# Designing a minibinder for TnpB

The target is TnpB, an accessory protein of bacterial IS66 family insertion sequence elements.

Target sequence: MSFLPSKTRVFLCLAHTDMRKSFDKLAALVAEVMKCDPLSKDLFVFRNRAEDRMKILFWDRSGFCLYYKRLEKGRFSFPTVTSADGVEIDHAELLLILEGIELDGAKRARRFTLPKP

Starting binder: QMRRLIRRVVAAVSAGQSEEFKREFERIAYEAAEEFMRRNGLSEEEFDDSYLFEFGDFAHDYYKKVYGKPPVESYSMIEPFPQ

Here is the predicted structure of the unmutated complex.
């Protein structure tokens, strides 16, 4: 949780992402697909097609950092949103996703804590 | 630099595990590194930190192949970009 203590926003890239992409290519996805600033202090979260690998890209003053996580069981469950290429989530939702807990497993899958950009 | 990369993967996978597990996983990781370099046509000089995530996945799968179970249910690593 070392990257959560500031007023850091968390954005999910809803499209599946090739985990072989370099820092520069992931930053381009942030700018071009998610319409966000990759140099902000926010976290940008990506998952692969199988949804069992995740990368989190963030800028830390000195350069990009990349957090990688792999699950043996379960998947990184992102909310089902049809209106955007990305969505902001809160820190509690990120923690659930990191543990492979399914956000949309119940009828309460609707998340409406998305602030306007 | 091969040893540095192997040690980073071992540290990530064995975090919070016993010393016995760490020694066993390290032994497997050295074997996995030889196979990874062979499959990818890499010399020891070429086997550097750019392969951290790919080798980590490979070593995890190698352990699973040898013991019939994964070493851990999940693991994570972080790679800071040089300043």
């Amino acid at each position: 949780m070392s990257f959560l203590p500031s007023k850091t926003r968390v954005f999910l890239c809803l499209a599946h992402t090739d985990m072989r992409k370099s820092f520069d290519k992931l930053a381009a996805l942030v700018a071009e697909v998610m319409k966000c600033d990759p140099l902000s202090k926010d976290l940008f979260v990506f998952r692969n097609r199988a949804e069992d690998r995740m990368k989190i890209l963030f800028w830390d003053r000195s350069g990009f950092c990349l957090y990688y996580k792999r699950l043996e069981k379960g998947r990184f469950s992102f909310p089902t949103v049809t209106s955007a290429d990305g969505v902001e989530i809160d820190h509690a939702e990120l923690l659930l996703i990191l543990e492979g807990i399914e956000l949309d497993g119940a009828k309460r899958a609707r998340r409406f804590t998305l602030p306007k950009p | 630099q091969m040893r540095r990369l192997i040690r980073r993967v071992v540290a990530a996978v064995s975090a919070g595990q016993s010393e016995e597990f760490k020694r066993e996983f390290e032994r497997i990781a050295y074997e996995a590194a030889e196979e990874f370099m062979r499959r990818n046509g890499l010399s020891e000089e070429e086997f550097d930190d750019s392969y951290l995530f790919e080798f980590g996945d490979f070593a995890h799968d190698y352990y699973k192949k040898v013991y019939g179970k994964p070493p851990v249910e999940s693991y994570s690593m972080i790679e800071p970009f040089p300043q």

All structures and binding effects described here are computed predictions, not laboratory measurements.

## Candidate 1

Problem: The binder's strand residue Pro80 only grazes the target's Phe64 and Cys65. What does the swap P80V do?

Solution: It is predicted to stabilize the complex, and this candidate becomes the current lead. Val80 packs against Cys65, and neighboring Phe81 gains contact with the target's Leu66. Valine probably helps because its branched side chain suits a strand better than proline's ring.

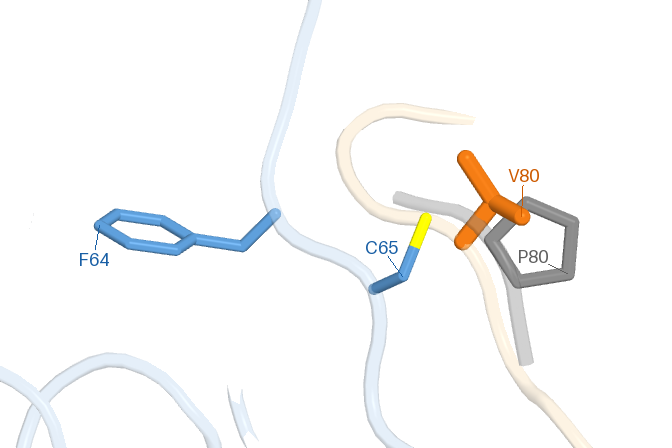
P80V beside the target's Phe64 and Cys65, with the old side chain gray, the new one orange and target residues blue. These views use one predicted model apiece and draw its polar contacts as dashes; only those that persist from model to model count as bonds in the text.

## Candidate 2

Problem: The binder's helical Asp57 forms salt bridges with the target's Arg53 and Arg70 and hydrogen-bonds to Tyr68. Strand residue Pro82 skims the target's Ser62 and Gly63. How does D57Q/P82S fare?

Solution: The pair is predicted to diminish binding sharply. Gln57 hydrogen-bonds to the same partners but cannot form salt bridges, while Ser82 makes little contact. The lost charge is the likelier cause, although the swaps are not separated.

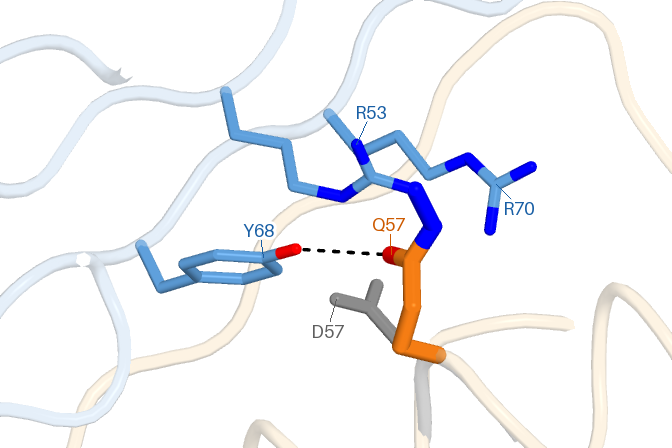
D57Q with the target's Arg53, Tyr68 and Arg70.

## Candidate 3

Problem: On the same binder helix, Asp61 forms a salt bridge with the target's Arg70. What follows from D61I?

Solution: Strong destabilization of the complex is predicted. Ile61 hardly reaches the target's Arg53 and Arg70, and Asp57 loses its backbone hydrogen bond to Arg70. The binder's His60 gains a hydrogen bond to that arginine, but this apparently cannot replace the charge pairing.

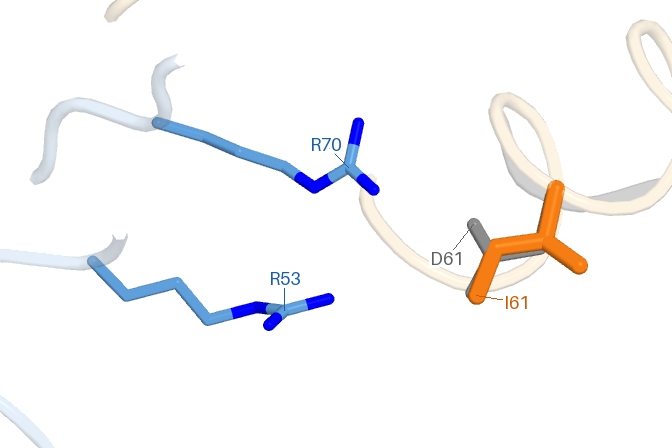
D61I near the target's Arg53 and Arg70.

## Candidate 4

Problem: D57Y/D61Q/I78M/E79K replaces both arginine-pairing aspartates. It also alters the binder's strand, where Ile78 rests on the target's Phe58 and Tyr67, and Glu79 pairs its backbone with Leu66. What happens?

Solution: These swaps are predicted to diminish binding greatly, and no reliable bound arrangement emerges. Removing the acids that face the arginines is a plausible cause, but the strand swaps may contribute.

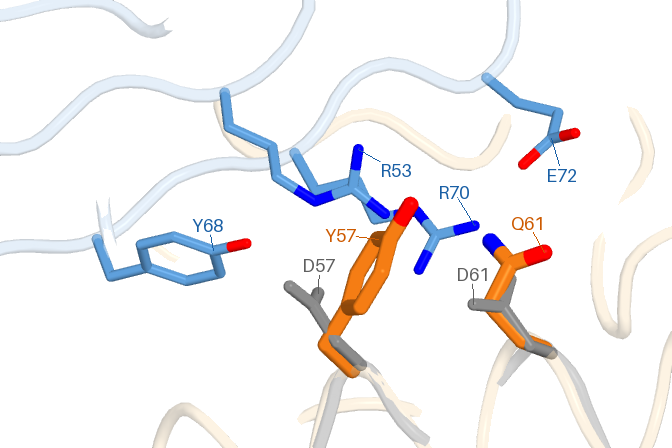
D57Y/D61Q, overlaid on the earlier design's pose, with the target's Arg53, Tyr68, Arg70 and Glu72.

## Candidate 5

Problem: The binder's Glu73, Met77 and Phe81 make backbone hydrogen bonds with the target's Glu72, Tyr68 and Phe64, respectively. Ser76 hydrogen-bonds to the target's Tyr67, and Phe81 also lies against Phe23, Phe64 and Leu66. What is the effect of E73Q/S76V/M77G/F81Y?

Solution: The set is predicted to destabilize the complex severely, leaving the binder's placement uncertain. Glycine may loosen the strand, valine lacks serine's hydroxyl, and tyrosine brings a polar group to a hydrophobic patch. No swap can be singled out.

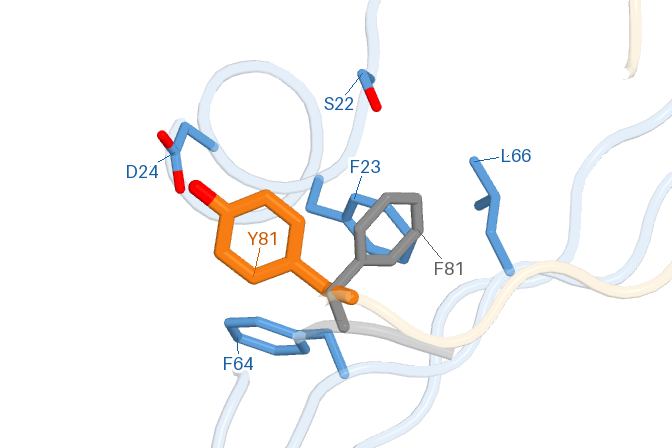
F81Y among the target's Ser22, Phe23, Asp24, Phe64 and Leu66.

## Candidate 6

Problem: The binder's Asp61 pairs with the target's Arg70, and strand residue Ser74 sits against the target's Leu71. How does D61K/S74G compare with the current lead?

Solution: It is predicted to diminish binding steeply, with no trustworthy docked structure. Lysine would put a positive charge beside Arg70, and glycine could add unwanted flexibility to the strand.

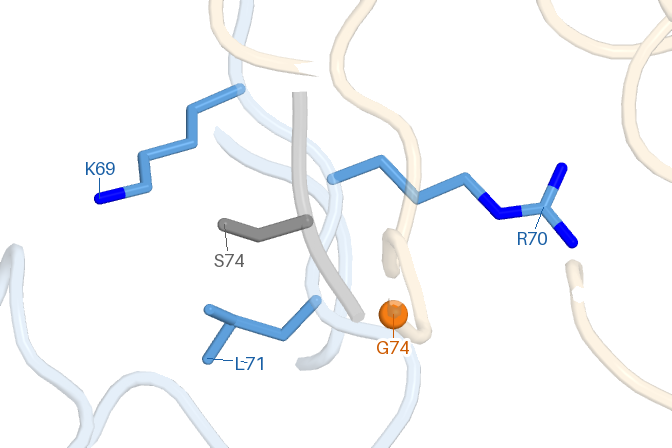
S74G, superimposed on the earlier design's pose, near the target's Lys69, Arg70 and Leu71.

## Candidate 7

Problem: The binder's Glu73, in a loop, and Glu79, in the strand, form backbone hydrogen bonds with the target's Glu72 and Leu66, respectively. What does E73K/E79L do?

Solution: Together they are predicted to boost binding, making this the current lead. Both backbone bonds persist and no new contact explains the gain. Lys73 may ease repulsion near Glu72, or Leu79 may better suit its nonpolar surroundings.

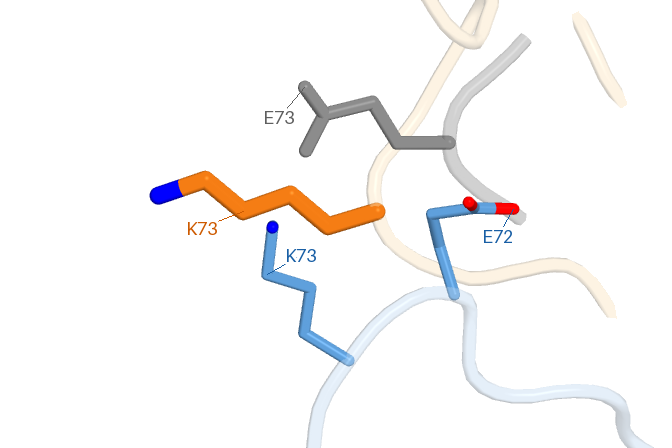
E73K next to the target's Glu72 and Lys73.

## Candidate 8

Problem: The binder's Val80 packs against the target's Cys65. What comes of V80G?

Solution: The swap is predicted to destabilize the complex. Gly80 merely brushes the target's Phe23, Phe64 and Cys65. Although Leu79 gains contact with Phe23, Phe81 loses its packing against Phe64 and Leu66. As the comparison with proline also suggests, valine seems to steady this stretch of strand.

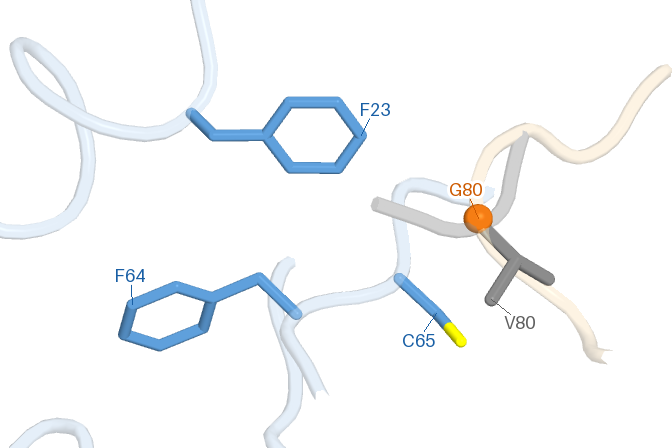
V80G with the target's Phe23, Phe64 and Cys65.

## Candidate 9

Problem: In the binder, Ile6 has no lasting target contact, while helical His60 touches the target's Arg70 and hydrogen-bonds to Glu72. Met77 pairs its backbone with the target's Tyr68, and Ile78 rests on Phe58 and Tyr67. How does I6V/H60A/M77F/I78L fare?

Solution: A boost in binding is predicted, and the current lead takes on all four swaps. Phe77 keeps the backbone bond and adds packing against Tyr68, Leu78 retains isoleucine's partners, and Tyr75 gains a hydrogen bond to Arg70. Val6 stays clear of the target and Ala60 nearly so. The added aromatic packing may outweigh the lost histidine contacts, though no swap is isolated.

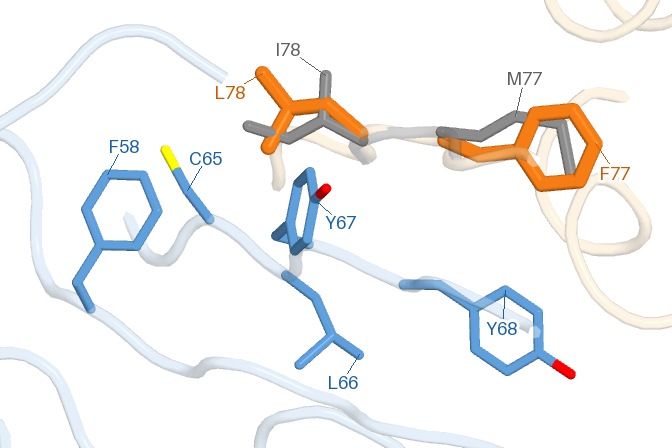
M77F/I78L against the target's Phe58, Cys65, Leu66, Tyr67 and Tyr68.

## Candidate 10

Problem: The binder's Asp57 still engages the target's Arg53, Tyr68 and Arg70. What does D57S do by itself?

Solution: It is predicted to destabilize the complex drastically, and the binder finds no convincing position. Short, neutral serine cannot form salt bridges. This lone swap supports the inference that lost charge also hurt the glutamine and tyrosine variants.

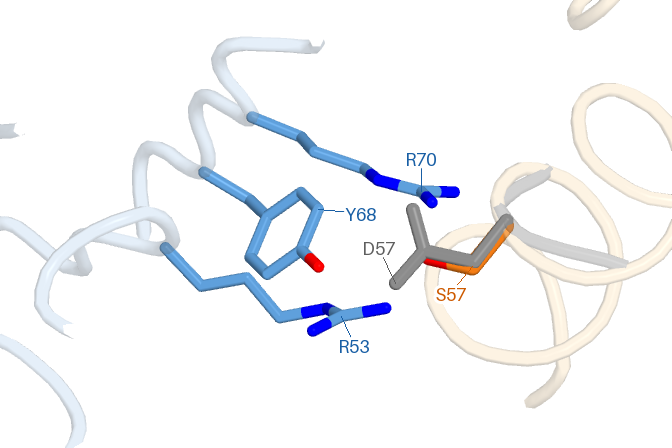
D57S, placed on the earlier design's pose, with the target's Arg53, Tyr68 and Arg70.

## Candidate 11

Problem: D57P/K73R/S76F/L79M changes that same binder aspartate, along with Lys73 and Leu79, backbone partners of the target's Glu72 and Leu66. It also replaces Ser76, which contacts the target's Tyr67 and Lys69. What is the result?

Solution: The combination is predicted to diminish binding heavily, yielding no dependable pose. Proline removes the charge at 57 and may distort the helix. That could suffice, so little is learned about the other swaps.

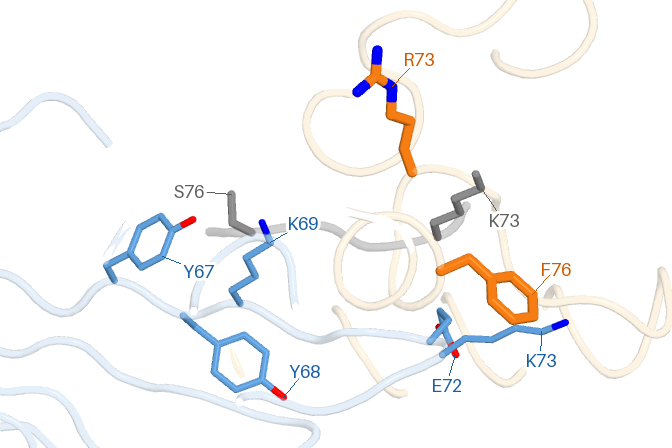
K73R/S76F, overlaid on the earlier design's pose, near the target's Tyr67, Tyr68, Lys69, Glu72 and Lys73.

## Candidate 12

Problem: The binder's helical Val66 makes no sustained contact with the target. Does V66K matter?

Solution: Predicted binding is essentially unchanged, and the current lead keeps valine. Lys66 also stays off the target, which probably explains why the added charge is tolerated.

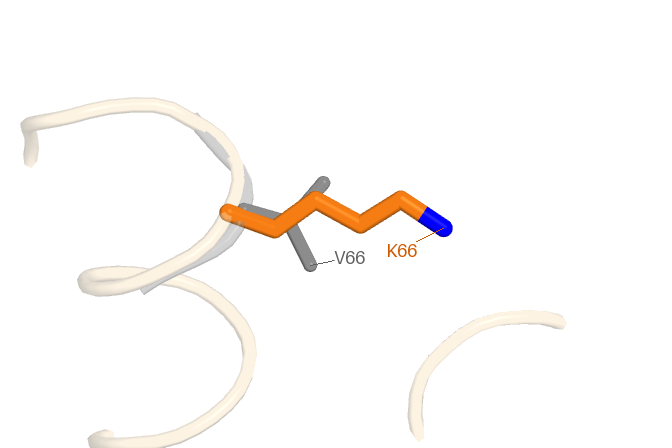
V66K, with no target residue close enough to be drawn.

## Candidate 13

Problem: The binder's helical Phe53 nestles against the target's Lys55, Leu66 and Tyr68. Ala60 and the loop residues Pro71 and Val72 only graze the target around Glu72. What does F53L/A60Y/P71H/V72R do?

Solution: A large destabilization of the complex is predicted. Leu53 keeps only the Tyr68 contact. His71 packs against the target's Glu72 and Lys73, while Tyr60 and Arg72 add little. Losing the phenylalanine ring's reach may be responsible, but so may the accompanying swaps.

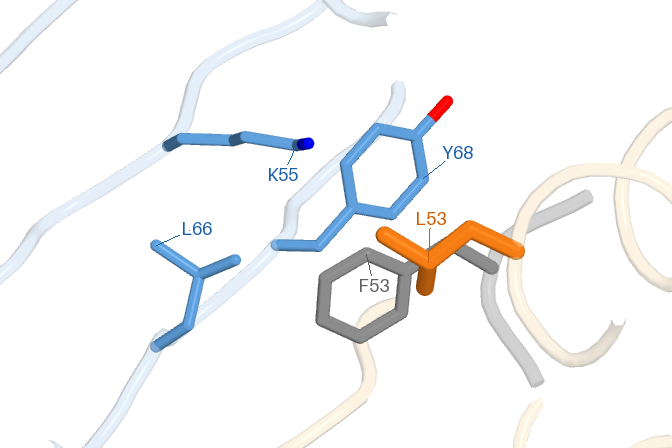
F53L with the target's Lys55, Leu66 and Tyr68.

## Candidate 14

Problem: The binder's Leu79 pairs its backbone with the target's Leu66. How does L79F compare?

Solution: It is predicted to diminish binding substantially. The backbone bond survives, and Phe81 even regains packing against the target's Phe64, so the contacts do not explain the drop. A rigid ring may simply fit less well than leucine.

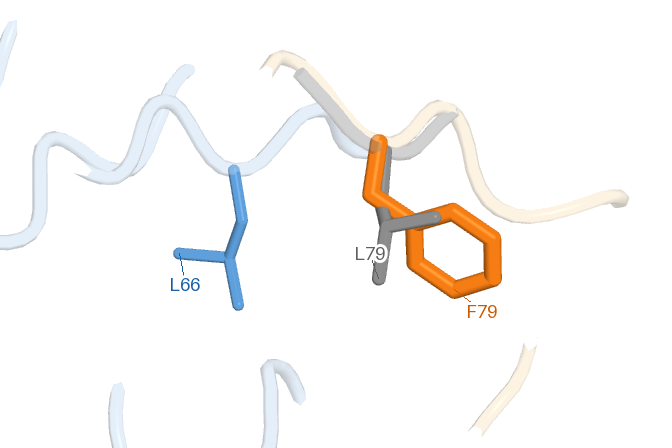
L79F beside the target's Leu66.

## Candidate 15

Problem: The binder's Asp61 forms a salt bridge with the target's Arg70 and now also lies near the like-charged Glu72. What follows from D61E?

Solution: The complex is predicted to be about as stable as before, and Asp61 stays in the current lead. Glu61 preserves both relationships, though Asp57 loses its backbone hydrogen bond to Arg70. Given the results with isoleucine, glutamine and lysine, negative charge appears to matter more than exact length.

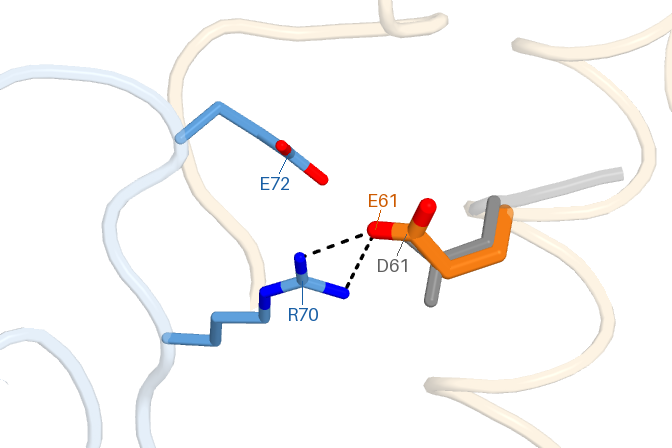
D61E with the target's Arg70 and Glu72.

## Candidate 16

Problem: The binder's loop residue Pro70 leans on the target's Glu72. What does P70F do?

Solution: Little change in binding is predicted, so the swap is not kept. Phe70 leans on the same glutamate, suggesting that extra bulk here finds nothing more to grip.

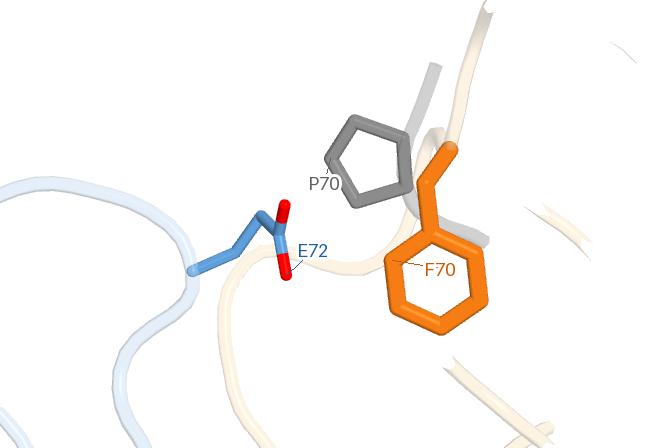
P70F against the target's Glu72.

## What the predictions favor

The best design is candidate 9, carrying I6V/H60A/E73K/M77F/I78L/E79L/P80V. It is predicted to form a far more stable complex than the starting binder, with a confidently modelled interface.

Final binder: QMRRLVRRVVAAVSAGQSEEFKREFERIAYEAAEEFMRRNGLSEEEFDDSYLFEFGDFAADYYKKVYGKPPVKSYSFLLVFPQ

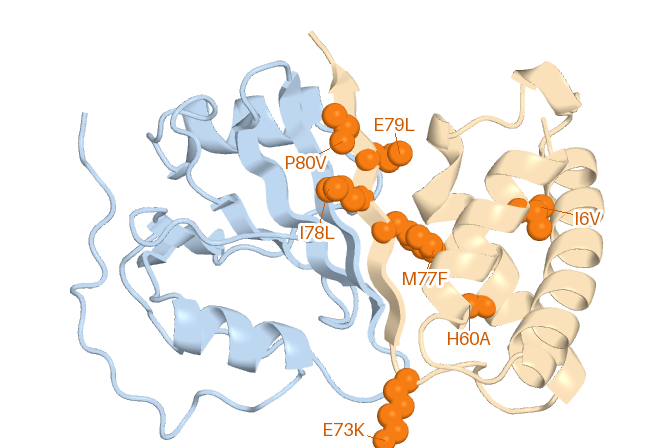
The final complex, with the target pale blue, the binder pale orange and side chains that differ from the start as orange spheres.

The predictions favor a binder strand that pairs with the target's strand, through backbone hydrogen bonds from binder positions 75, 77, 79 and 81 to Arg70, Tyr68, Leu66 and Phe64. Its side chains are largely hydrophobic: Phe77 on Tyr68, Leu78 on Phe58 and Tyr67, Val80 on Cys65, and Phe81 on Phe23 and Leu66. Valine does better than proline or glycine at 80, and leucine much better than phenylalanine at 79. The preferences for Lys73, Phe77, Leu78 and the hydrogen-bonding Ser76 rest only on combined swaps.

On the binder's helix, the predictions favor acids facing the target's Arg53 and Arg70: aspartate at 57, and aspartate or glutamate at 61. Phe53 is probably worth keeping for its broad packing, while positions 66 and 70 tolerate the swaps tried. Above all, the predictions argue against removing the negative charge at 57 or 61.